# Designing a nanobody against a Marinomonas ushuaiensis membrane protein

This site on a membrane protein from Marinomonas ushuaiensis mixes exposed methionine, leucine and proline with charged side chains and open backbone groups. A binder has to cover the greasy parts without leaving buried polar groups unpaired. All structures and binding effects here are computed, not measured.

Target: MEVKRFDSAEPYDAKGHFNMSAMRLQGKGVTNLEDYWVGFSTFLPGGGADKASAPTGKVYVVLKGEMTVTSSDGEVILGQYDSCYLPPNTERSIENKTNNPVQMLVISPN

Starting nanobody: QVQLQESGGGLVQPGGSLRLSCAASGTLLKYNVLGWYRQAPGKERELVASIFSNGVKAYAESVEGRFTISRDNVKNTLYLQMNSLKPEDTAMYYCRDFDRESWGQGTQVTVSS

Modelled complex:
Amino acid sequence: MEVKRFDSAEPYDAKGHFNMSAMRLQGKGVTNLEDYWVGFSTFLPGGGADKASAPTGKVYVVLKGEMTVTSSDGEVILGQYDSCYLPPNTERSIENKTNNPVQMLVISPN
Amino acid sequence: QVQLQESGGGLVQPGGSLRLSCAASGTLLKYNVLGWYRQAPGKERELVASIFSNGVKAYAESVEGRFTISRDNVKNTLYLQMNSLKPEDTAMYYCRDFDRESWGQGTQVTVSS
């Protein structure tokens, strides 16, 4: 069992993201989990990520606030405890269009 | 329950400076993001400055370059240094963590000649 305390979580650089902080909770060398990683992202009002795709699928789980996710499949607003799956190579952008910070988990295979 | 208490507001002339403080009854290091909000008369509360647990800072466009957020983890205190104050900065100022659901009384900042 490998426990990662939130107050010891390390930041990582999320390319194409702005007005936000990204922390690694599990995997990617933070723990010995090798199949996927778990990130914790906080987006300020107006924060988000530019239109981009990745070769790996992503799951977003909103923990607090409302996050707007836009892809070729349309636009969706994710509220607290909502989640979405973005298949590999899906172009998406995300934006916090509210006046409050958004907290969101990001789960991705390596 | 962590309590946050704002102080340091007052009446100041345009171009002046104030330093707001936010004392916490618990550790600030447990919070992912802390911020200063303000509410001007007749307007909604807005986030004007934030500091993340990893040290990243962000500011509303209207205060960037004039306001500086900082924290002292030993004193468990969040600060907002406000320089080059303008009448439009007149508001009730609140500190808050993202997880709090209630607002304190805040500290009034009035910029008037």
């Amino acid at each position: 069992m490998e426990v990662k305390r939130f107050d010891s979580a390390e930041p990582y650089d999320a390319k194409g993201h702005f007005n936000m902080s990204a922390m690694r909770l599990q995997g990617k060398g933070v723990t010995n989990l090798e199949d996927y990683w778990v990130g914790f992202s906080t987006f300020l009002p107006g924060g988000g990520a530019d239109k981009a795709s990745a070769p790996t699928g992503k799951v977003y789980v909103v923990l607090k606030g409302e996050m707007t996710v836009t892809s070729s499949d349309g636009e969706v607003i994710l509220g607290q405890y909502d989640s979405c799956y973005l298949p590999p190579n899906t172009e998406r952008s995300i934006e916090n269009k509210t006046n409050n910070p958004v907290q969101m988990l990001v789960i991705s295979p390596n | 329950q962590v309590q946050l208490q704002e102080s340091g507001g007052g009446l100041v002339q345009p171009g002046g400076s104030l330093r707001l403080s936010c004392a916490a009854s618990g550790t600030l290091l447990k919070y992912n993001v802390l911020g200063w909000y303000r509410q001007a008369p007749g307007k909604e509360r807005e986030l004007v400055a934030s500091i993340f647990s990893n040290g990243v800072k962000a500011y509303a466009e209207s205060v960037e370059g004039r306001f500086t957020i900082s924290r002292d983890n030993v004193k468990n205190t969040l600060y907002l240094q406000m320089n080059s104050l303008k009448p439009e900065d007149t508001a009730m100022y609140y500190c808050r963590d993202f997880d709090r659901e209630s607002w304190g009384q805040g500290t009034q900042v009035t910029v008037s000649s």

Numbering is sequential along each chain, with no antibody scheme applied. Every mutation is in the binder, and each variant is compared with the parent sequence, meaning the best design so far.

## Ser53→Thr + Arg96→Pro

Binder Ser53 (CDR2) and Arg96 (CDR3) only graze target Met23 and Asn100, respectively. Predicted binding stays about level, so the parent sequence is kept. Neither replacement makes a steady contact, but the binder shifts and its Glu101 settles against target Lys64.

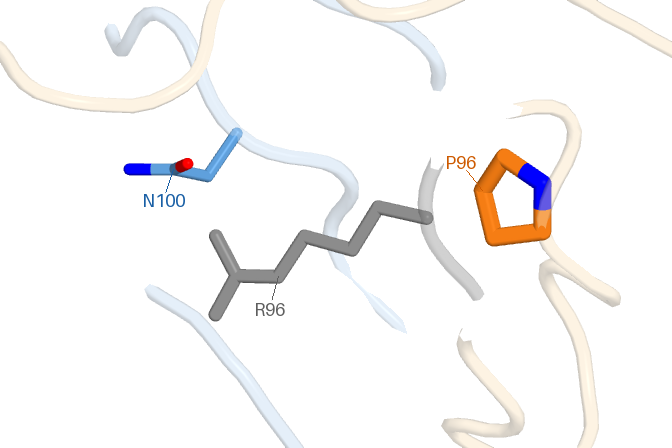
Arg96→Pro near target Asn100, with the old side chain gray, the new one orange and the target blue. In every panel, a dashed line is a polar contact in that particular model; a bond that most other predictions lack is treated as absent in the text.

## Phe52→Ser + Ser53→Asn + Asp99→Asn

In CDR2, Phe52 covers target Met20, Ser21, Thr42 and Leu44, and Ser53 grazes Met23. In CDR3, the Asp99 backbone hydrogen-bonds to target Lys64. Modelled with the target, this variant is seemingly a weaker binder. No reliable pose emerges. Lost hydrophobic cover at position 52 is a plausible cause, though not an isolated one.

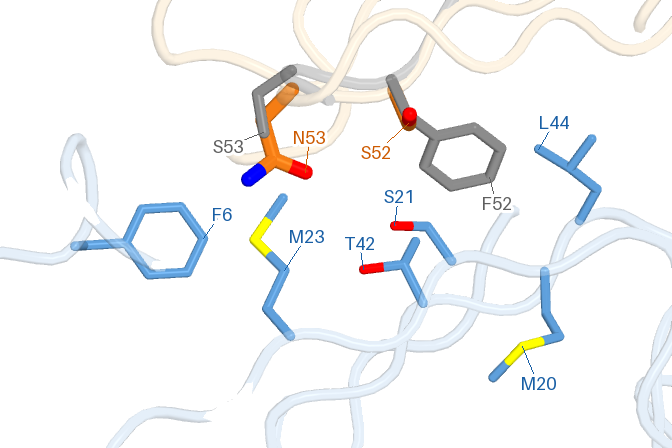
Phe52→Ser + Ser53→Asn laid onto the earlier pose, near target Met20, Ser21, Thr42 and Leu44.

## Asn54→Leu + Phe98→Leu + Asp99→Asn

Binder Asn54 touches target Pro11 and Met23 and hydrogen-bonds to Ser21. Binder Phe98 rests on target Pro101 and, like Asp99, bonds through its backbone to target Lys64. This variant is predicted to bind worse than the parent sequence. Its placement is uncertain, so contacts cannot identify the culprit.

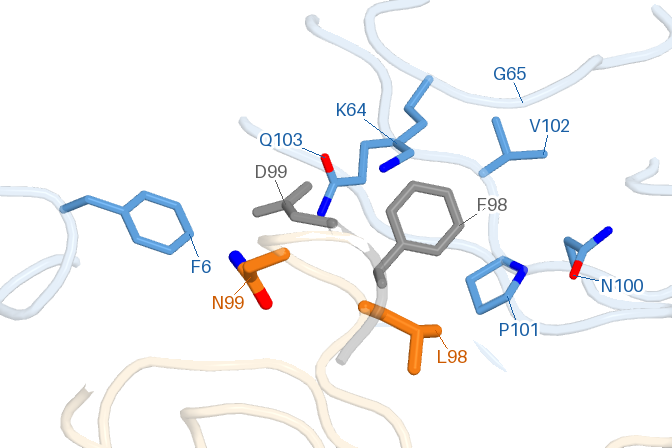
Phe98→Leu + Asp99→Asn laid onto the earlier pose, near target Lys64 and Pro101.

## Asn32→Val

Asn32, in CDR1, has no consistent target contact. With valine, predicted binding drops, and the complex is poorly defined. Contacts don't explain this; perhaps asparagine supports the loop's shape.

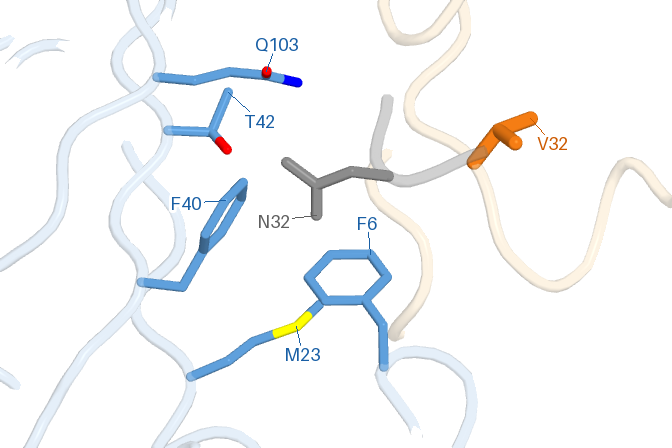
Asn32→Val laid onto the earlier pose, near target Phe6, Met23 and Phe40.

## Phe52→Leu

Binder Phe52 lies across target Met20, Ser21, Thr42 and Leu44. In the modelled complex, this variant appears to be a far stronger binder, and it becomes the parent sequence. Leucine keeps the same partners, while binder Asn54 moves its hydrogen bond from target Ser21 to the Met20 backbone. A smaller, still hydrophobic side chain probably lets CDR2 seat better against the target's strands.

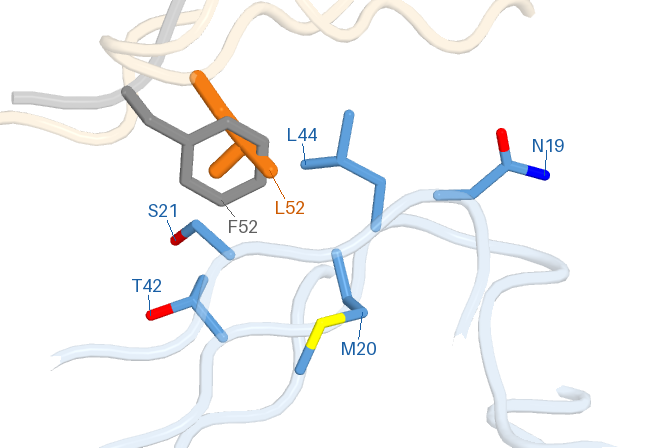
Phe52→Leu beside target Met20, Ser21, Thr42 and Leu44.

## Tyr31→Asn + Phe98→Tyr

Tyr31, in CDR1, leans on target Asp7, while binder Phe98 contacts target Lys64, Pro101 and Gln103. This variant is predicted to bind better than the parent sequence, and both mutations carry forward.

Asn31 hydrogen-bonds to the backbone of target Phe6 and Ala9 and also engages Asp7 and Met23. Binder Leu29 and Lys30 gain contacts with Asp7 too. Tyr98 keeps the old contacts and adds a hydrogen bond to the target Pro101 backbone. Both new residues pair with backbone groups, so either could account for the gain.

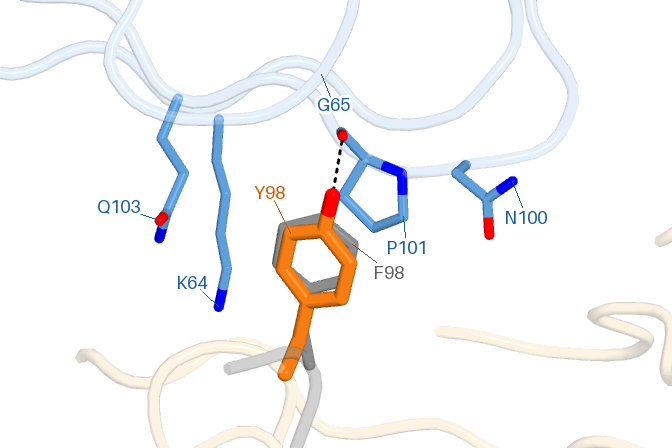
Phe98→Tyr beside target Lys64, Pro101 and Gln103.

## Ser53→Gly + Asn54→Arg

Binder Ser53 brushes target Pro11, while Asn54 touches target Pro11 and Ser21 and bonds to the Met20 backbone. Predicted binding drops sharply. Arg54 forms a salt bridge with target Glu10 and still touches Pro11, but the Met20 bond is gone. The new charge pair apparently fails to repay what is lost.

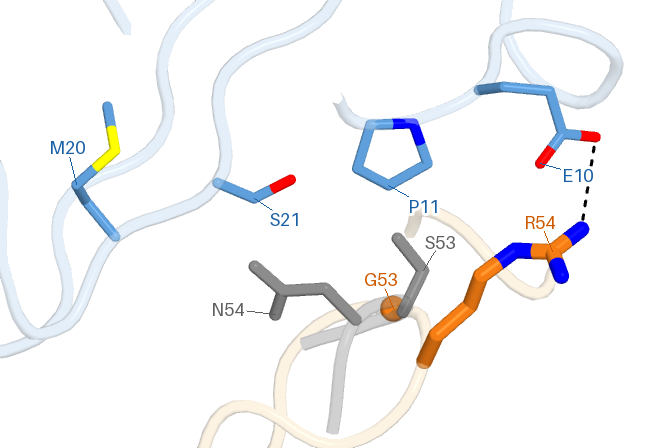
Ser53→Gly + Asn54→Arg beside target Glu10, Pro11, Met20 and Ser21.

## Leu52→Val + Ser53→Gly + Asn54→Arg

Binder Leu52 covers target Met20, Ser21, Thr42 and Leu44, with binder Ser53 and Asn54 next to target Pro11. Modelled in complex, this variant is seemingly a stronger binder, and it becomes the parent sequence.

Val52 gives up target Met20, which binder Val56 takes over. Arg54 bridges to target Glu10 and also hydrogen-bonds to the Pro11 backbone, although binder Asn31 and Tyr37 lose bonds to target Asp7 and Asn100. Only Leu52→Val separates this variant from the previous one, so valine makes the difference in this background, perhaps by letting the loop position arginine better.

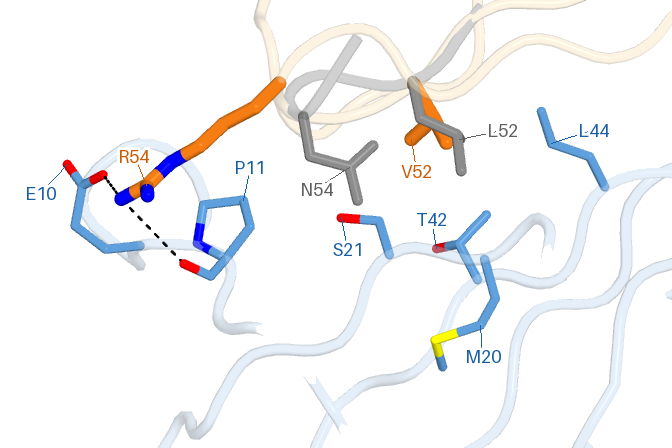
Leu52→Val + Asn54→Arg beside target Glu10, Pro11, Thr42 and Leu44.

## Tyr98→Trp

Binder Tyr98 lies against target Lys64, Pro101 and Gln103. The variant is predicted to bind about as well as the parent sequence, which stays. Tryptophan keeps the packing but loses the bond to the Pro101 backbone; its larger ring may compensate.

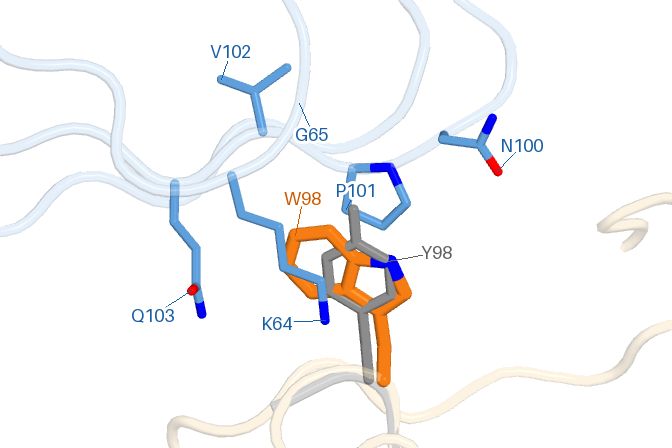
Tyr98→Trp beside target Lys64, Pro101 and Gln103.

## Leu29→Arg + Glu101→Arg

Leu29 (CDR1) touches target Asp7, and Glu101 (CDR3) forms a salt bridge with target Lys64. Computed binding drops. Arg29 gains a salt bridge to Asp7, but Arg101 finds no steady partner. Reversing the charge near the lysine probably outweighs that gain, even though binder Arg96 no longer sits close to Lys64's like charge.

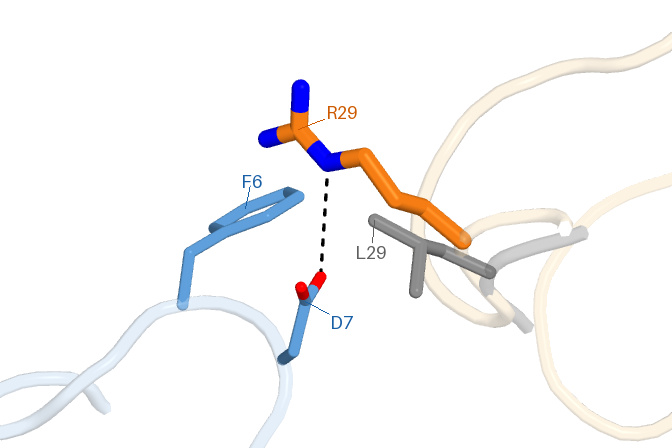
Leu29→Arg beside target Phe6 and Asp7.

## Ser50→Trp + Tyr98→Gln

Ser50 (CDR2) touches target Leu44, and binder Tyr98 spans target Lys64, Pro101 and Gln103. As modelled, this variant looks a much weaker binder. Trp50 extends to target Ser21 and Thr42, while Gln98 retains only Pro101. The binder shifts, and CDR1 loses contacts with target Phe6, Asp7 and Glu10. Added bulk, the missing ring at 98 or both could be responsible.

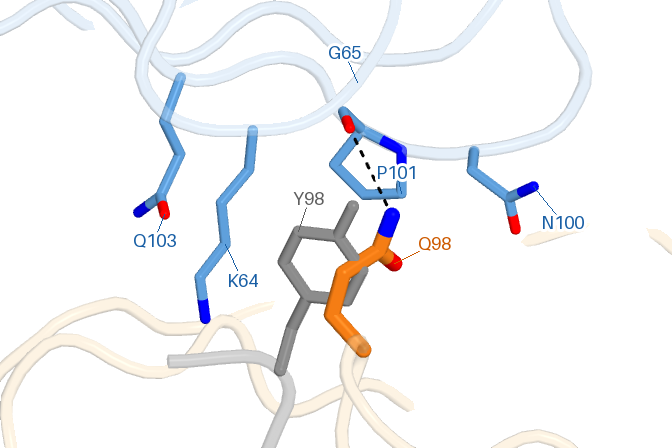
Tyr98→Gln beside target Lys64, Pro101 and Gln103.

## Ser50→Lys

Binder Ser50 sits against target Leu44. This variant is predicted to bind far worse than the parent sequence and cannot be placed reliably. A long, charged side chain likely fits poorly beside that leucine.

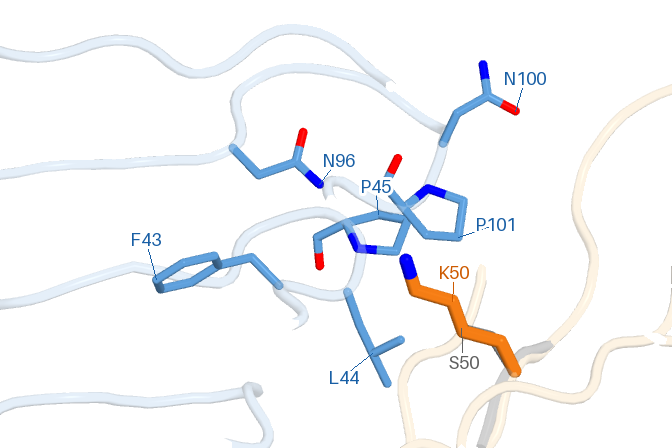
Ser50→Lys laid onto the earlier pose, near target Leu44 and Pro45.

## Val33→Phe + Gly53→His + Tyr98→Asp

Binder Val33 (CDR1) and Tyr98 both rest on target Pro101, while Gly53 skims target Pro11 and Ser21. Predicted binding falls steeply, with no dependable pose. Crowding and lost aromatic packing are both plausible, but cannot be separated.

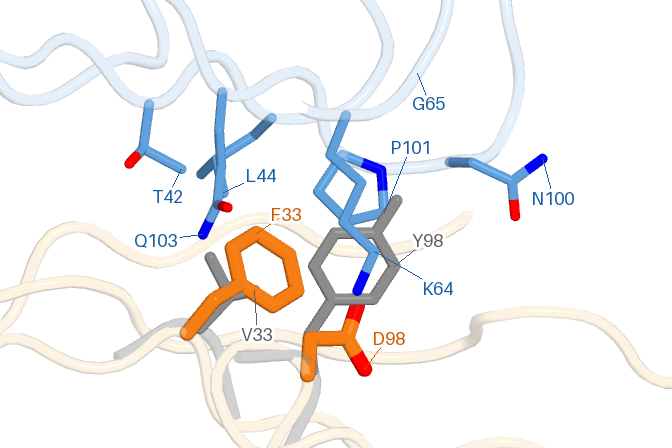
Val33→Phe + Tyr98→Asp with target Leu44, Lys64 and Pro101.

## Gly53→Met + Arg54→Tyr

Binder Gly53 skims target Pro11 and Ser21, and Arg54 holds target Glu10 and Pro11. The modelled variant is seemingly a far weaker binder. Met53 reaches target Pro11 and Met23, but Tyr54 makes no lasting contact and binder Val52 leaves target Thr42. The extra packing probably cannot replace arginine's polar bonds.

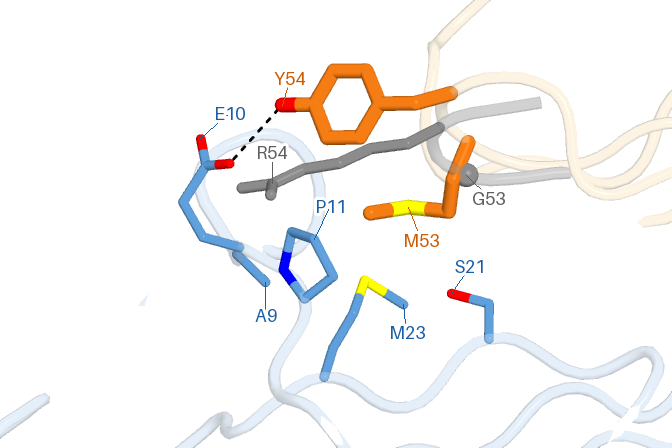
Gly53→Met + Arg54→Tyr beside target Glu10, Pro11 and Met23.

## Gly53→Ser + Ala58→Pro

In CDR2, Gly53 lightly touches target Pro11 and Ser21, and Ala58 meets target Leu44. This variant is expected to bind far worse than the parent sequence. Both replacements keep those contacts, yet binder Arg54 loses its salt bridge and Val56 leaves target Met20. Either mutation could restrict the loop's backbone.

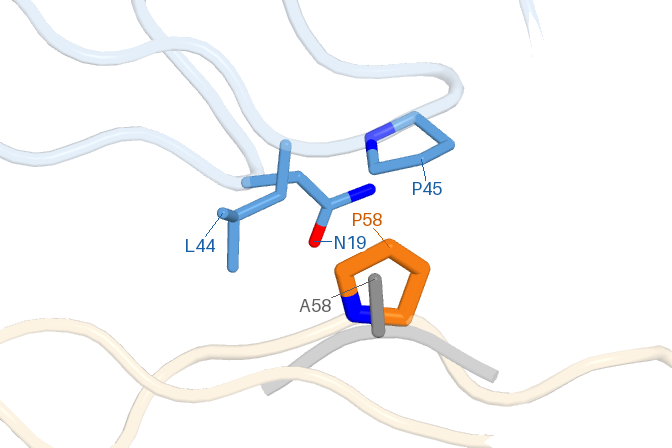
Ala58→Pro beside target Asn19, Leu44 and Pro45.

## Leu29→Ala + Gly53→Arg + Glu101→Pro

Binder Leu29 touches target Asp7, Gly53 brushes target Pro11, and Glu101 pairs with target Lys64. Predicted binding drops. Ala29 hardly reaches Asp7, and the new proline loses Lys64, which binder Asp99 picks up. Arg53 takes over target Glu10, while Arg54 loses both that bridge and its Pro11 backbone bond. The salt bridges seem merely reassigned, at some cost in other contacts.

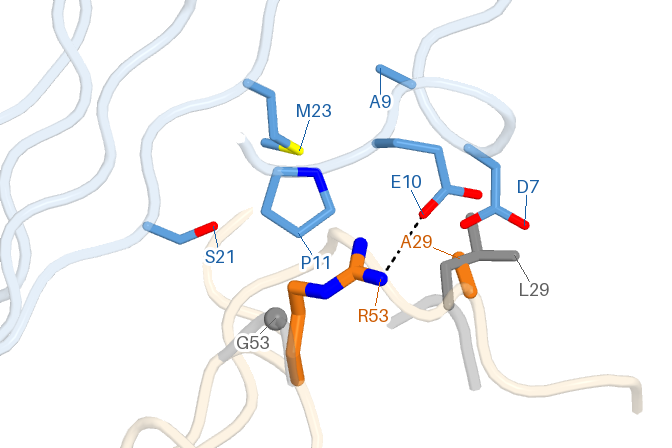
Leu29→Ala + Gly53→Arg beside target Asp7, Glu10 and Pro11.

## Gly53→Leu

Binder Gly53 makes only glancing contact with target Pro11 and Ser21. Modelled in complex, this variant appears to be a much weaker binder. Leu53 nestles against target Pro11 and Met23, but Arg54 loses its salt bridge and hydrogen bond, and framework Leu47 leaves target Pro101. This single mutation suggests that glycine matters by leaving its neighbour room or freedom to bind.

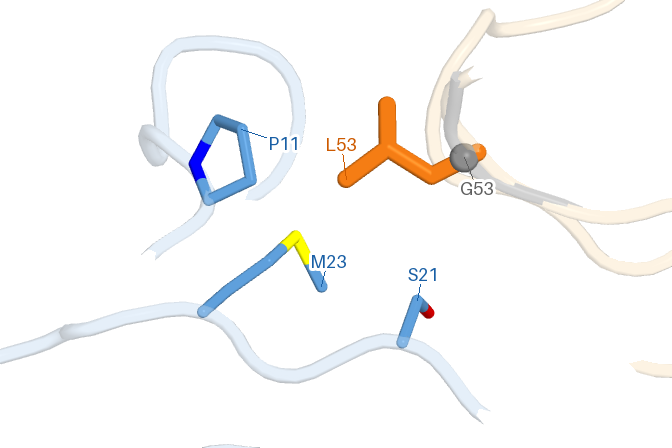
Gly53→Leu beside target Pro11, Ser21 and Met23.

## What this target wants from a binder

The best design carries Tyr31→Asn + Phe52→Val + Ser53→Gly + Asn54→Arg + Phe98→Tyr. It is predicted to bind far better than the start, with a confidently modelled interface.

Final sequence: QVQLQESGGGLVQPGGSLRLSCAASGTLLKNNVLGWYRQAPGKERELVASIVGRGVKAYAESVEGRFTISRDNVKNTLYLQMNSLKPEDTAMYYCRDYDRESWGQGTQVTVSS

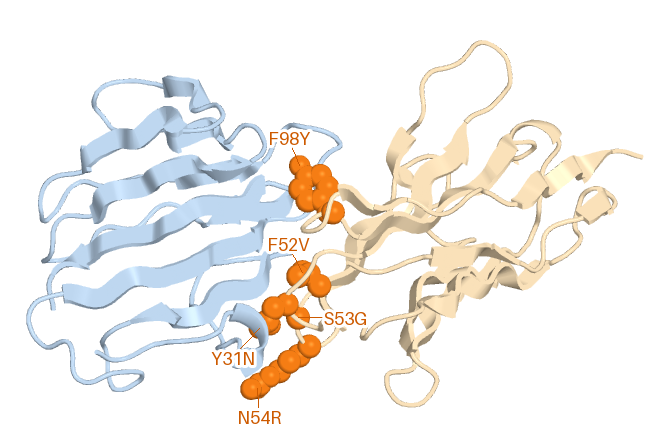
The final complex, with the target pale blue, the binder pale orange and the changed side chains as orange spheres.

The predictions favor a modest aliphatic side chain at binder position 52, over target Ser21, Thr42 and Leu44. Valine there works as a set with Gly53 and Arg54, which reaches target Glu10 and the Pro11 backbone. They also favor binder Asn31 against the target's Phe6 and Ala9 backbone, together with tyrosine or tryptophan at 98 on target Pro101. An acidic binder residue at 101 appears to suit target Lys64.

The models argue against long or bulky residues at binder position 50, valine at 32, and any of the tried replacements for Gly53 once Arg54 is present. Positions that scarcely touch this target can still matter greatly to predicted binding.